The target is a CSN8/PSMD8/EIF3K domain-containing protein from Lasiosphaeria ovina.

Target sequence: MSLNAGRCSFEIKVVTLLGPSNLRCWEASLYCSLEAMRLEEYIEDMVGEPADDHAKEQWRSDRAFVKAVIYQSLSQPVQEKLAAYGWNPRTEKDPYVLFVLIKRVAPLITQQAAWSSIA

Starting nanobody, numbered sequentially along the chain: QVQLVESGGGLVQAGGSLRLSCAASGRTESIPDVGWFRQAPGKERDIVAAIFWKSGKTYYADSVKGRFTISRDNAKNTVYLQMNSLKPEDTAVYYCNALARRRGTRYDYDSWGQGTQVTVSS

A model of the two together, with the target as the first chain:
Amino acid sequence: MSLNAGRCSFEIKVVTLLGPSNLRCWEASLYCSLEAMRLEEYIEDMVGEPADDHAKEQWRSDRAFVKAVIYQSLSQPVQEKLAAYGWNPRTEKDPYVLFVLIKRVAPLITQQAAWSSIA
Amino acid sequence: QVQLVESGGGLVQAGGSLRLSCAASGRTESIPDVGWFRQAPGKERDIVAAIFWKSGKTYYADSVKGRFTISRDNAKNTVYLQMNSLKPEDTAVYYCNALARRRGTRYDYDSWGQGTQVTVSS
């Protein structure tokens, strides 16, 4: 993290999703990171393949990037829960599908991981 | 806020089948991306299956894959869960709900209906 006087500069990062305890913080950090790159539409709805051949390559690249950003922000328990539903990074290319499934599986992670540091 | 309402539960013998239905309580909203969930006595609520309306893609928990089928009837604006080869461990209250909060929709995915009881006797 770096700060400068009079103007903040910051590294935009997606916090690691642990489970229900930080789901809202994770979603906000993900949205802000994607909005800064003008890619937030990929977690608002499915973005269909464009008709223009030139745009298709950008669309493929953007989808893969957003999916990677989302997936790399997940703790192992969340990743394992997604796999239990048959979500597979090699076959599911749509980052919106990944985002929506995360929103539903993260609340199902036991609170024990979120509570383990309370002592 | 528009709620999704479950129906179709009942008592069935092991090996039997049931079809659950999920329909909007209000008159105007199209059915969103929908998940089926279940909660057995003394256990936490688990997601069972999901369907995405744009793509039609479906996802299933490993424990029900091959036995349960989620589908959507756009004309009736209803989502179904066809449950075949039922086992006693499928006994639970089943709920349907929106998969995610989306802008411009009135579905409250944070609240749960009463659900529909499925009981599978051995």
């Amino acid at each position: 993290m770096s700060l400068n006087a009079g103007r903040c500069s910051f590294e935009i990062k997606v916090v690691t999703l642990l489970g229900p305890s930080n789901l809202r913080c994770w979603e906000a950090s993900l949205y802000c990171s994607l909005e800064a790159m003008r890619l937030e539409e990929y977690i608002e709805d499915m973005v269909g393949e464009p008709a223009d051949d030139h745009a298709k390559e950008q669309w493929r690249s953007d989808r893969a990037f957003v999916k990677a950003v989302i997936y790399q922000s997940l703790s192992q328990p969340v990743q394992e829960k997604l796999a239990a539903y048959g979500w597979n990074p090699r076959t599911e290319k749509d980052p919106y599908v990944l985002f929506v499934l995360i929103k539903r599986v993260a609340p199902l992670i036991t609170q024990q991981a979120a509570w383990s540091s309370i002592a | 806020q528009v709620q999704l309402v479950e129906s179709g539960g009942g008592l069935v013998q092991a090996g039997g089948s049931l079809r659950l239905s999920c329909a909007a309580s209000g008159r105007t909203e199209s059915i969103p991306d929908v998940g089926w969930f279940r909660q057995a006595p003394g256990k936490e609520r688990d997601i069972v299956a999901a369907i995405f309306w744009k793509s039609g893609k479906t996802y299933y928990a490993d424990s029900v894959k091959g036995r349960f089928t989620i589908s959507r009837d756009n004309a009736k604006n209803t989502v179904y869960l066809q449950m075949n080869s039922l086992k006693p461990e499928d006994t639970a209250v089943y709920y349907c709900n929106a998969l995610a909060r989306r802008r411009g929709t009135r579905y409250d995915y944070d609240s749960w209906g009463q659900g529909t009881q499925v009981t599978v006797s051995s």

All structures and binding effects described here are computed predictions, and none has been measured.

Trial 1 makes Y59L in CDR2 and R102N in CDR3. Predicted binding outlook: likely neutral. Binder Tyr59 lies against target Trp87, Glu92, Val97 and Leu101 and hydrogen-bonds to Glu92, while the smaller leucine retains only Leu101. Binder position 102 trades a salt bridge with target Asp45 for a hydrogen bond to Tyr96. The contacts do not explain why these losses cost so little. The starting design remains the reference.

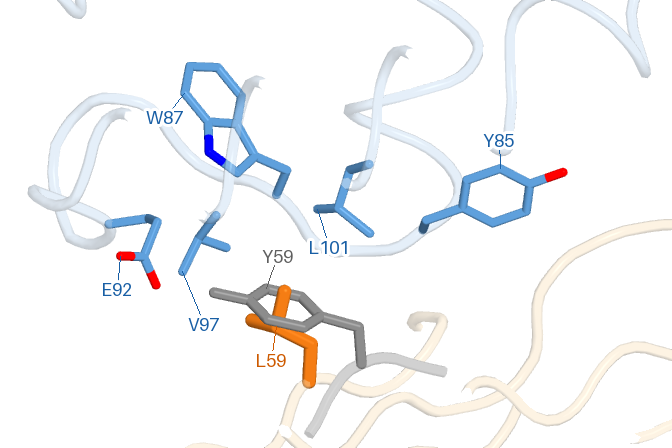
Y59L near target Trp87, Glu92, Val97 and Leu101, with the old side chain gray, the new one orange and target residues blue. Throughout, dashed lines are the polar contacts of just the one model drawn; the description keeps to bonds found in a majority of the models.

Trial 2 makes D33T in CDR1 and K54N in CDR2. Relative to the reference, the pair is predicted to disfavor complex formation. Binder Asp33 only grazes target Tyr96, but binder Lys54 forms a salt bridge with target Asp45 and rests against Met46. The variant cannot be placed reliably. Losing that charge pair is a plausible cause, though neither edit is isolated, and both are dropped.

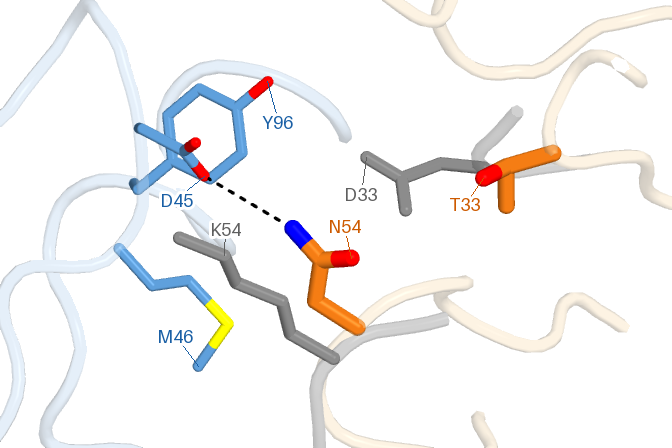
K54N and D33T with target Asp45, Met46 and Tyr96.

Trial 3 makes D33K and, in CDR3, Y109I. The predicted effect on binding is strongly negative. Binder Asp33 and Tyr109 make only glancing contact with target Tyr96 and Arg104, respectively, and the variant has no dependable placement. A lysine may be unwelcome near the target's nonpolar Val100 and Leu101, or Tyr109 may support its own loop. Neither edit is kept.

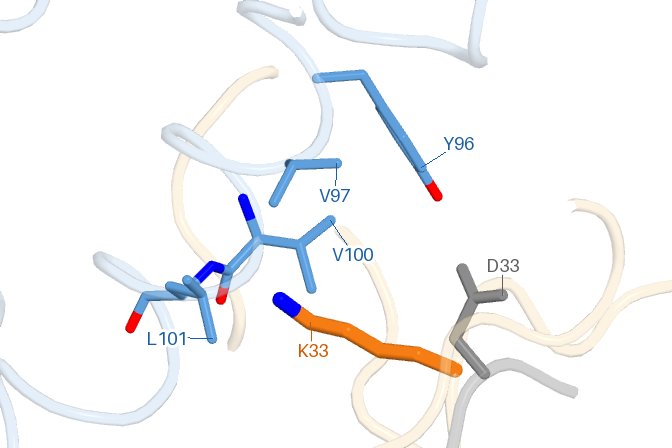
D33K, overlaid on the earlier pose, with target Tyr96, Val97, Val100 and Leu101.

Trial 4 makes F52V in CDR2 and L99E in CDR3. Predicted binding outlook: likely very negative. Binder Phe52 covers target Met46, Val97, Val100 and Leu101, and binder Leu99 leans on target Val100 and Arg104. No convincing complex emerges. Shrinking one hydrophobic side chain and charging the other probably leaves this nonpolar patch poorly covered. The reference stands.

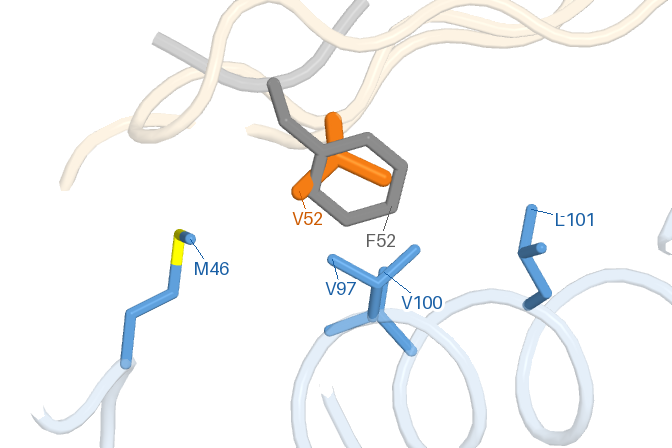
F52V with target Met46, Val97, Val100 and Leu101.

Trial 5 makes K54R and L99Y. The modelling suggests that they leave complex formation about as favorable as in the reference. Binder Arg54 preserves the salt bridge to target Asp45 but loses Met46, and binder Tyr99 keeps target Val100 but loses Arg104. Other binder residues pick up contacts with Arg104, which may offset the losses. The edits are not carried forward.

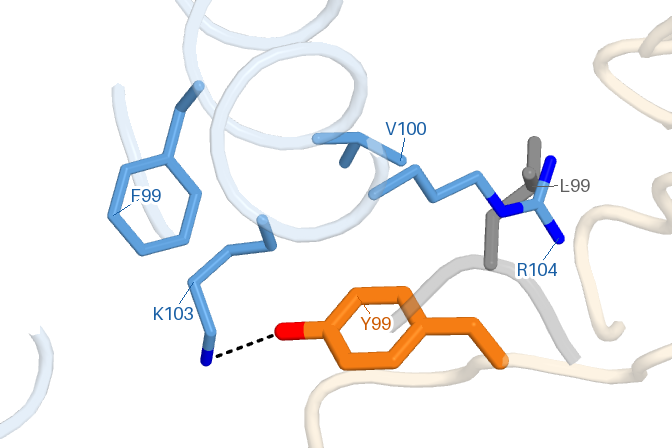
L99Y with target Phe99, Val100, Lys103 and Arg104.

Trial 6 makes Y59K alone. Its computed effect on binding is negative. Lysine could in principle pair with target Glu92, yet the variant's position on the target is uncertain. Since leucine was tolerated here in trial 1, the trouble is probably a charge set among target Trp87, Val97 and Leu101, more than the missing ring. Tyr59 stays.

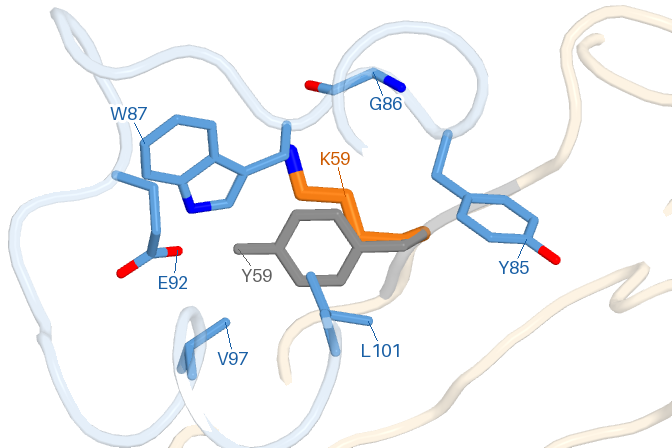
Y59K, overlaid on the earlier pose, with target Trp87, Glu92, Val97 and Leu101.

Trial 7 makes D33L and, in CDR3, A100L. Predicted binding outlook: likely positive. Binder Leu33 reaches target Val100 and Arg104, whereas binder Leu100 gives up the alanine's contact with target Val100 and finds no steady partner. The pose shifts, adding hydrogen bonds from binder Tyr60, Asn97 and Arg101 to target Tyr85, Arg104 and Glu44, respectively, while some contact with Met46 is lost. A nonpolar residue at 33 plausibly suits this surface better than aspartate, but the two edits cannot be separated. This variant becomes the reference.

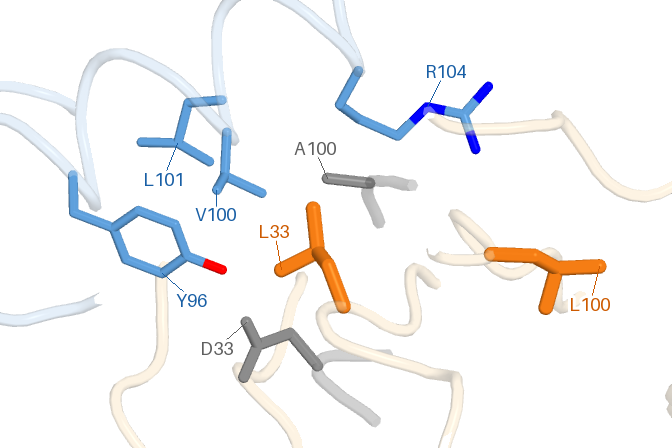
D33L and A100L with target Tyr96, Val100, Leu101 and Arg104.

Trial 8 makes L99F. Relative to the new reference, it is predicted to strongly disfavor complex formation. In the shifted pose, binder Leu99 only brushes target Val100, Lys103 and Arg104. A larger ring might be expected to close the gap, but no reliable complex is found, and the contacts offer no explanation. The edit is set aside.

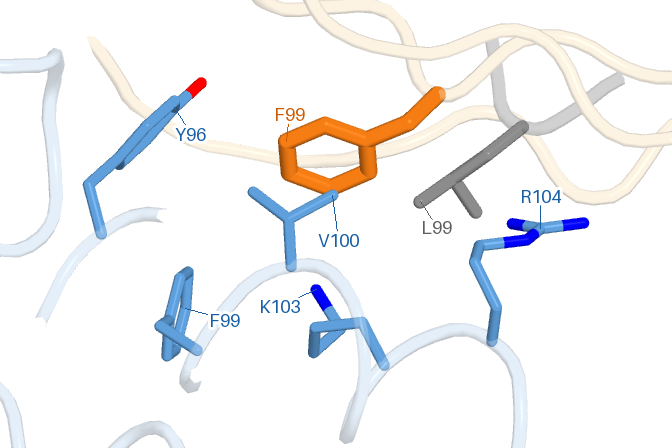
L99F with target Val100, Lys103 and Arg104.

Trial 9 makes F52M and, in CDR3, R106Y. The modelled effect on binding is strongly negative. Binder Phe52 sits on target Val97, Val100 and Leu101, while binder Arg106 lies near the like charge of target Arg24. The variant finds no settled position despite removing that possible repulsion. Flexible methionine may be a poor substitute for a flat ring, though R106Y could share the blame. Both are dropped.

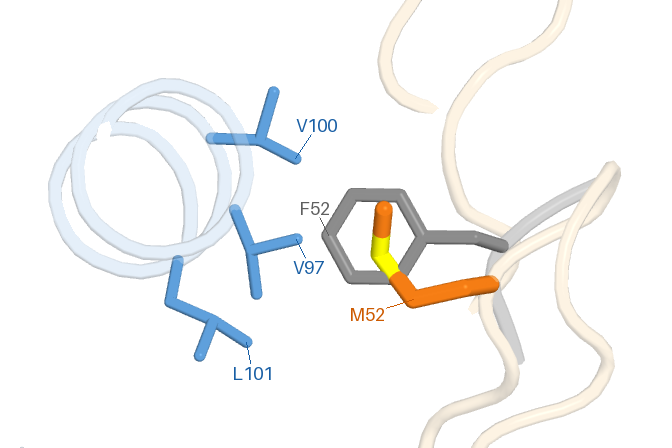
F52M with target Val97, Val100 and Leu101.

Trial 10 makes K54L and Y59R. Predicted binding outlook: likely very negative. Binder Lys54 is now only marginally in touch with target Asp45, but binder Tyr59 still meets target Trp87, Val97 and Leu101 and hydrogen-bonds to Glu92. The variant's placement is unreliable. As with lysine earlier, a positive charge at 59 may clash with the nonpolar surroundings. The reference is unchanged.

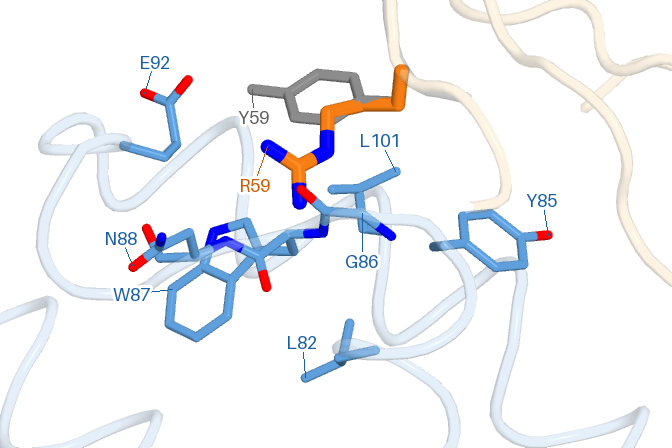
Y59R, overlaid on the earlier pose, with target Tyr85, Trp87, Glu92 and Leu101.

Trial 11 makes P32S in CDR1 together with L99F. Relative to the reference, the pair is expected to favor complex formation. Binder Ser32 touches and hydrogen-bonds to target Tyr96, which proline only skimmed. Binder Phe99 now settles against target Val100, Lys103 and Arg104. Because L99F alone fared poorly on this same reference, its effect depends on position 32. Perhaps replacing the rigid proline lets the loops accommodate the ring. Both edits enter the reference.

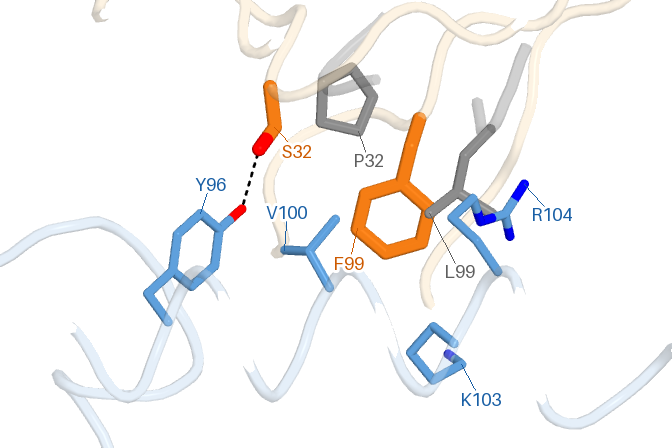
L99F and P32S with target Tyr96, Val100, Lys103 and Arg104.

Trial 12 makes R101H and Y107W, both in CDR3. The predicted effect on binding is neutral. Binder position 101 exchanges a salt bridge with target Asp45 for contact with Glu44 and Tyr96, and binder Trp107 reaches target Arg24, where tyrosine had no steady partner. Binder Lys54 takes up the bridge to Asp45, while binder Arg102 loses one to target Glu27. Gains and losses appear to cancel, and the reference is retained.

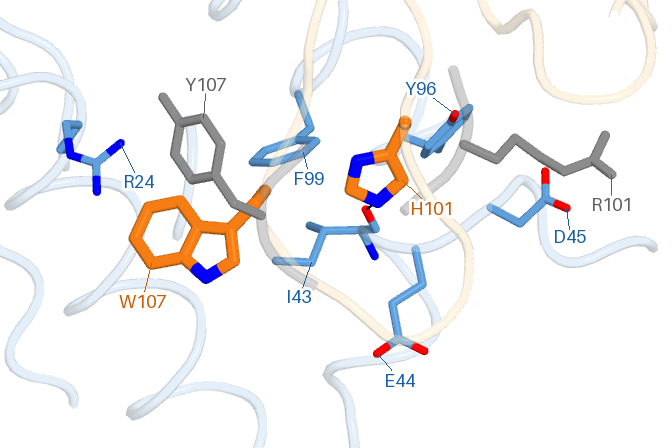
R101H and Y107W with target Arg24, Glu44, Asp45 and Tyr96.

Trial 13 makes S32P and F99D. Predicted binding outlook: likely very negative. Proline cannot supply binder Ser32's hydrogen bond to target Tyr96, and aspartate removes the ring that rests on target Val100, Lys103 and Arg104. No trustworthy placement results. Although those last two residues are positive, their long aliphatic stems may be better served by a nonpolar neighbor. Neither edit is kept.

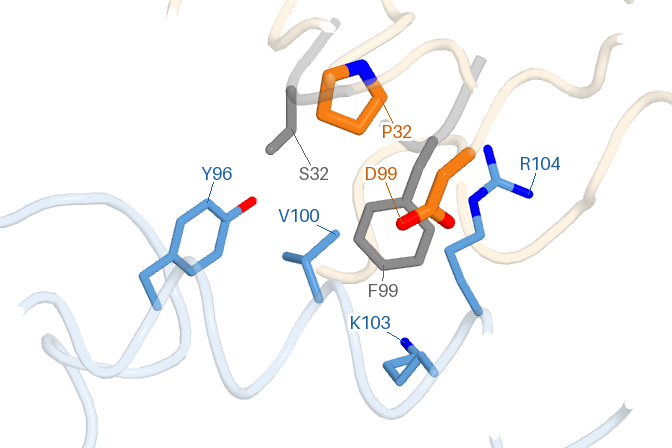
F99D and S32P with target Tyr96, Val100, Lys103 and Arg104.

Trial 14 makes S32Y and, in CDR3, G104D. Relative to the reference, they are predicted to strongly disfavor complex formation. Binder Ser32 is hydrogen-bonded to target Tyr96, and binder Gly104 just reaches target Tyr31 and Glu44. The variant does not dock convincingly. A rigid ring may fit poorly at 32, or the new aspartate may repel Glu44 and restrict the loop. Both are discarded.

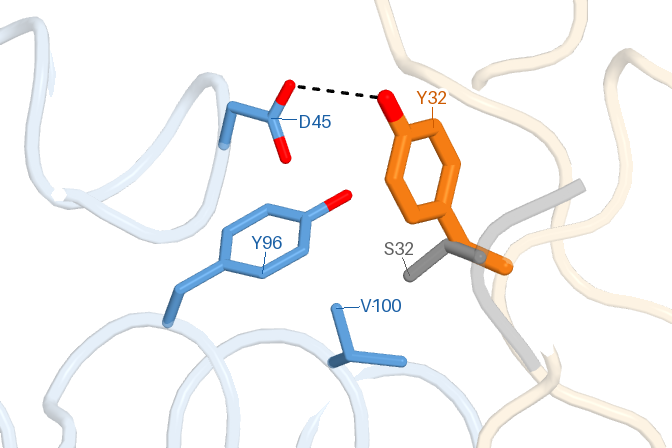
S32Y with target Asp45, Tyr96 and Val100.

Trial 15 makes T28L in CDR1. Its computed effect on binding is positive. Neither threonine nor leucine holds a steady contact with the target. Elsewhere, binder Lys54 gains a salt bridge to target Asp45, and binder Arg101 no longer lies against that residue. The benefit may come indirectly through loop shape, but the contacts do not establish a cause. Leu28 joins the reference.

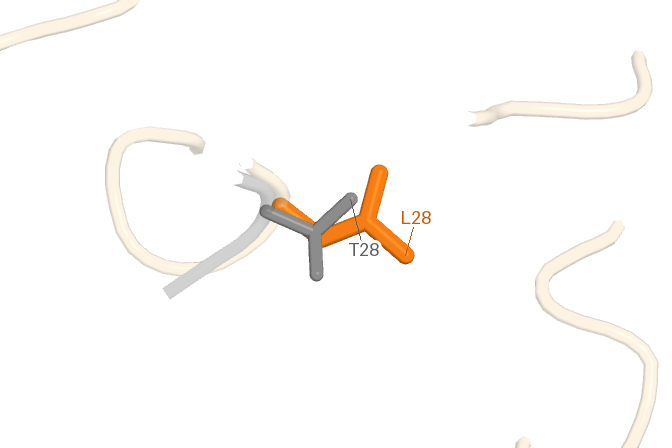
T28L, with no target residue close enough to be drawn.

Trial 16 makes S32R and L33I. Predicted binding outlook: likely positive. Binder Arg32 replaces serine's hydrogen bond to target Tyr96 with one to the backbone of Glu44, while lying against Tyr96. Its length and flexibility plausibly let it do both. Binder Ile33 keeps leucine's contacts with target Val100 and Arg104, although binder Phe99 loses Val100. Neither edit is tested alone, and both are carried forward.

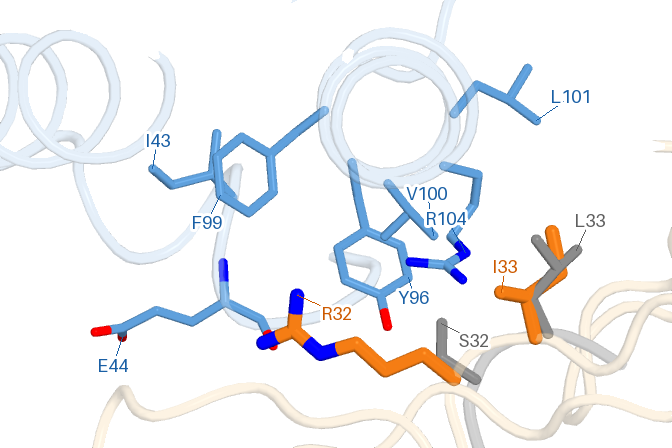
S32R and L33I with target Glu44, Tyr96, Val100 and Arg104.

Trial 17 makes Y59W and F99D. Relative to the reference, the pair is predicted to strongly disfavor complex formation. Binder Tyr59 now fits among target Tyr85, Gly86, Trp87, Val97 and Leu101, with its hydrogen bond to Glu92, and binder Phe99 lies along target Lys103 and Arg104. The variant cannot be positioned with confidence. Tryptophan may be too bulky, but F99D also featured in an earlier setback and could be enough by itself. The reference holds.

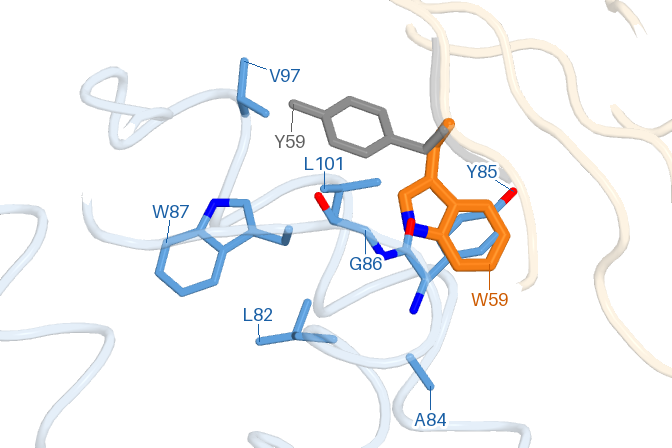
Y59W, overlaid on the earlier pose, with target Tyr85, Gly86, Trp87, Val97 and Leu101.

Trial 18 makes Y59K and, in CDR3, N97F. The predicted effect on binding is strongly negative. Lysine again puts a charge in binder Tyr59's largely nonpolar site, and phenylalanine cannot make binder Asn97's hydrogen bond to target Arg104. No reliable complex forms in the model. Y59K was unfavorable alone, so the share due to N97F is unknown. Both are dropped.

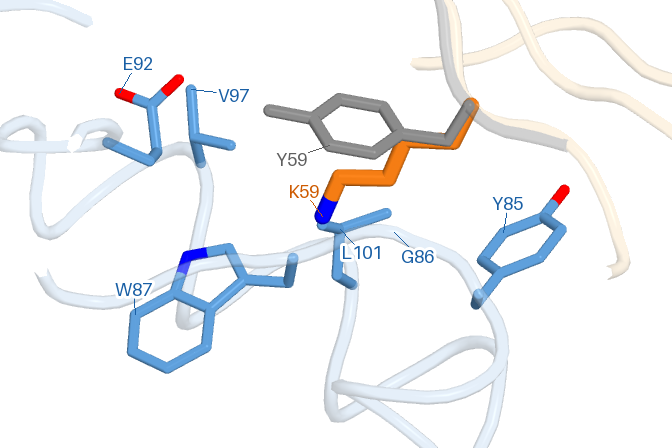
Y59K, overlaid on the earlier pose, with target Tyr85, Trp87, Glu92, Val97 and Leu101.

The best design is the one from trial 16, which differs from the start by T28L, P32R, D33I, L99F and A100L. It is predicted to bind far better than the starting nanobody, and its interface is modelled with confidence.

Final sequence: QVQLVESGGGLVQAGGSLRLSCAASGRLESIRIVGWFRQAPGKERDIVAAIFWKSGKTYYADSVKGRFTISRDNAKNTVYLQMNSLKPEDTAVYYCNAFLRRRGTRYDYDSWGQGTQVTVSS

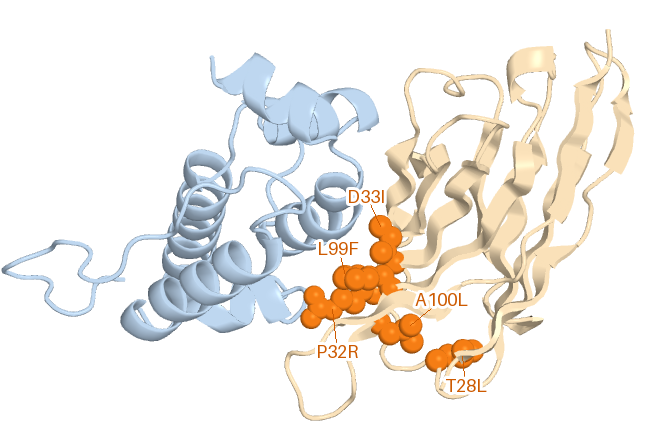
The final complex, with the target pale blue, the binder pale orange and side chains that differ from the start as orange spheres.

The predictions favor nonpolar cover for the target's helical patch of Val97, Val100 and Leu101 and the nearby stems of Lys103 and Arg104. The binder supplies it through leucine or isoleucine at 33, phenylalanine at 52, tyrosine at 59 and phenylalanine at 99, the last helping only once Pro32 is replaced. At 32, serine or arginine offers a hydrogen bond beside target Tyr96. Framework Phe37 and Ile47 extend the cover to target Leu108, and Ile47 also to Tyr85.

Around this core, the favored design matches charges. Binder Lys54, Lys57 and Arg106 pair with target Asp45, Glu92 and Glu35/Glu44, respectively. Binder Asp46, Asp108 and Asp110 pair with target Lys81, Lys103 and Arg104, and binder Asn97 hydrogen-bonds to Arg104.

The predictions argue against a positive charge at binder position 59, an acidic residue at 99 and replacing Phe52 with valine or methionine, though most of that evidence comes from paired edits. An opposite charge nearby on the target does not appear to justify putting a charged side chain into the nonpolar core.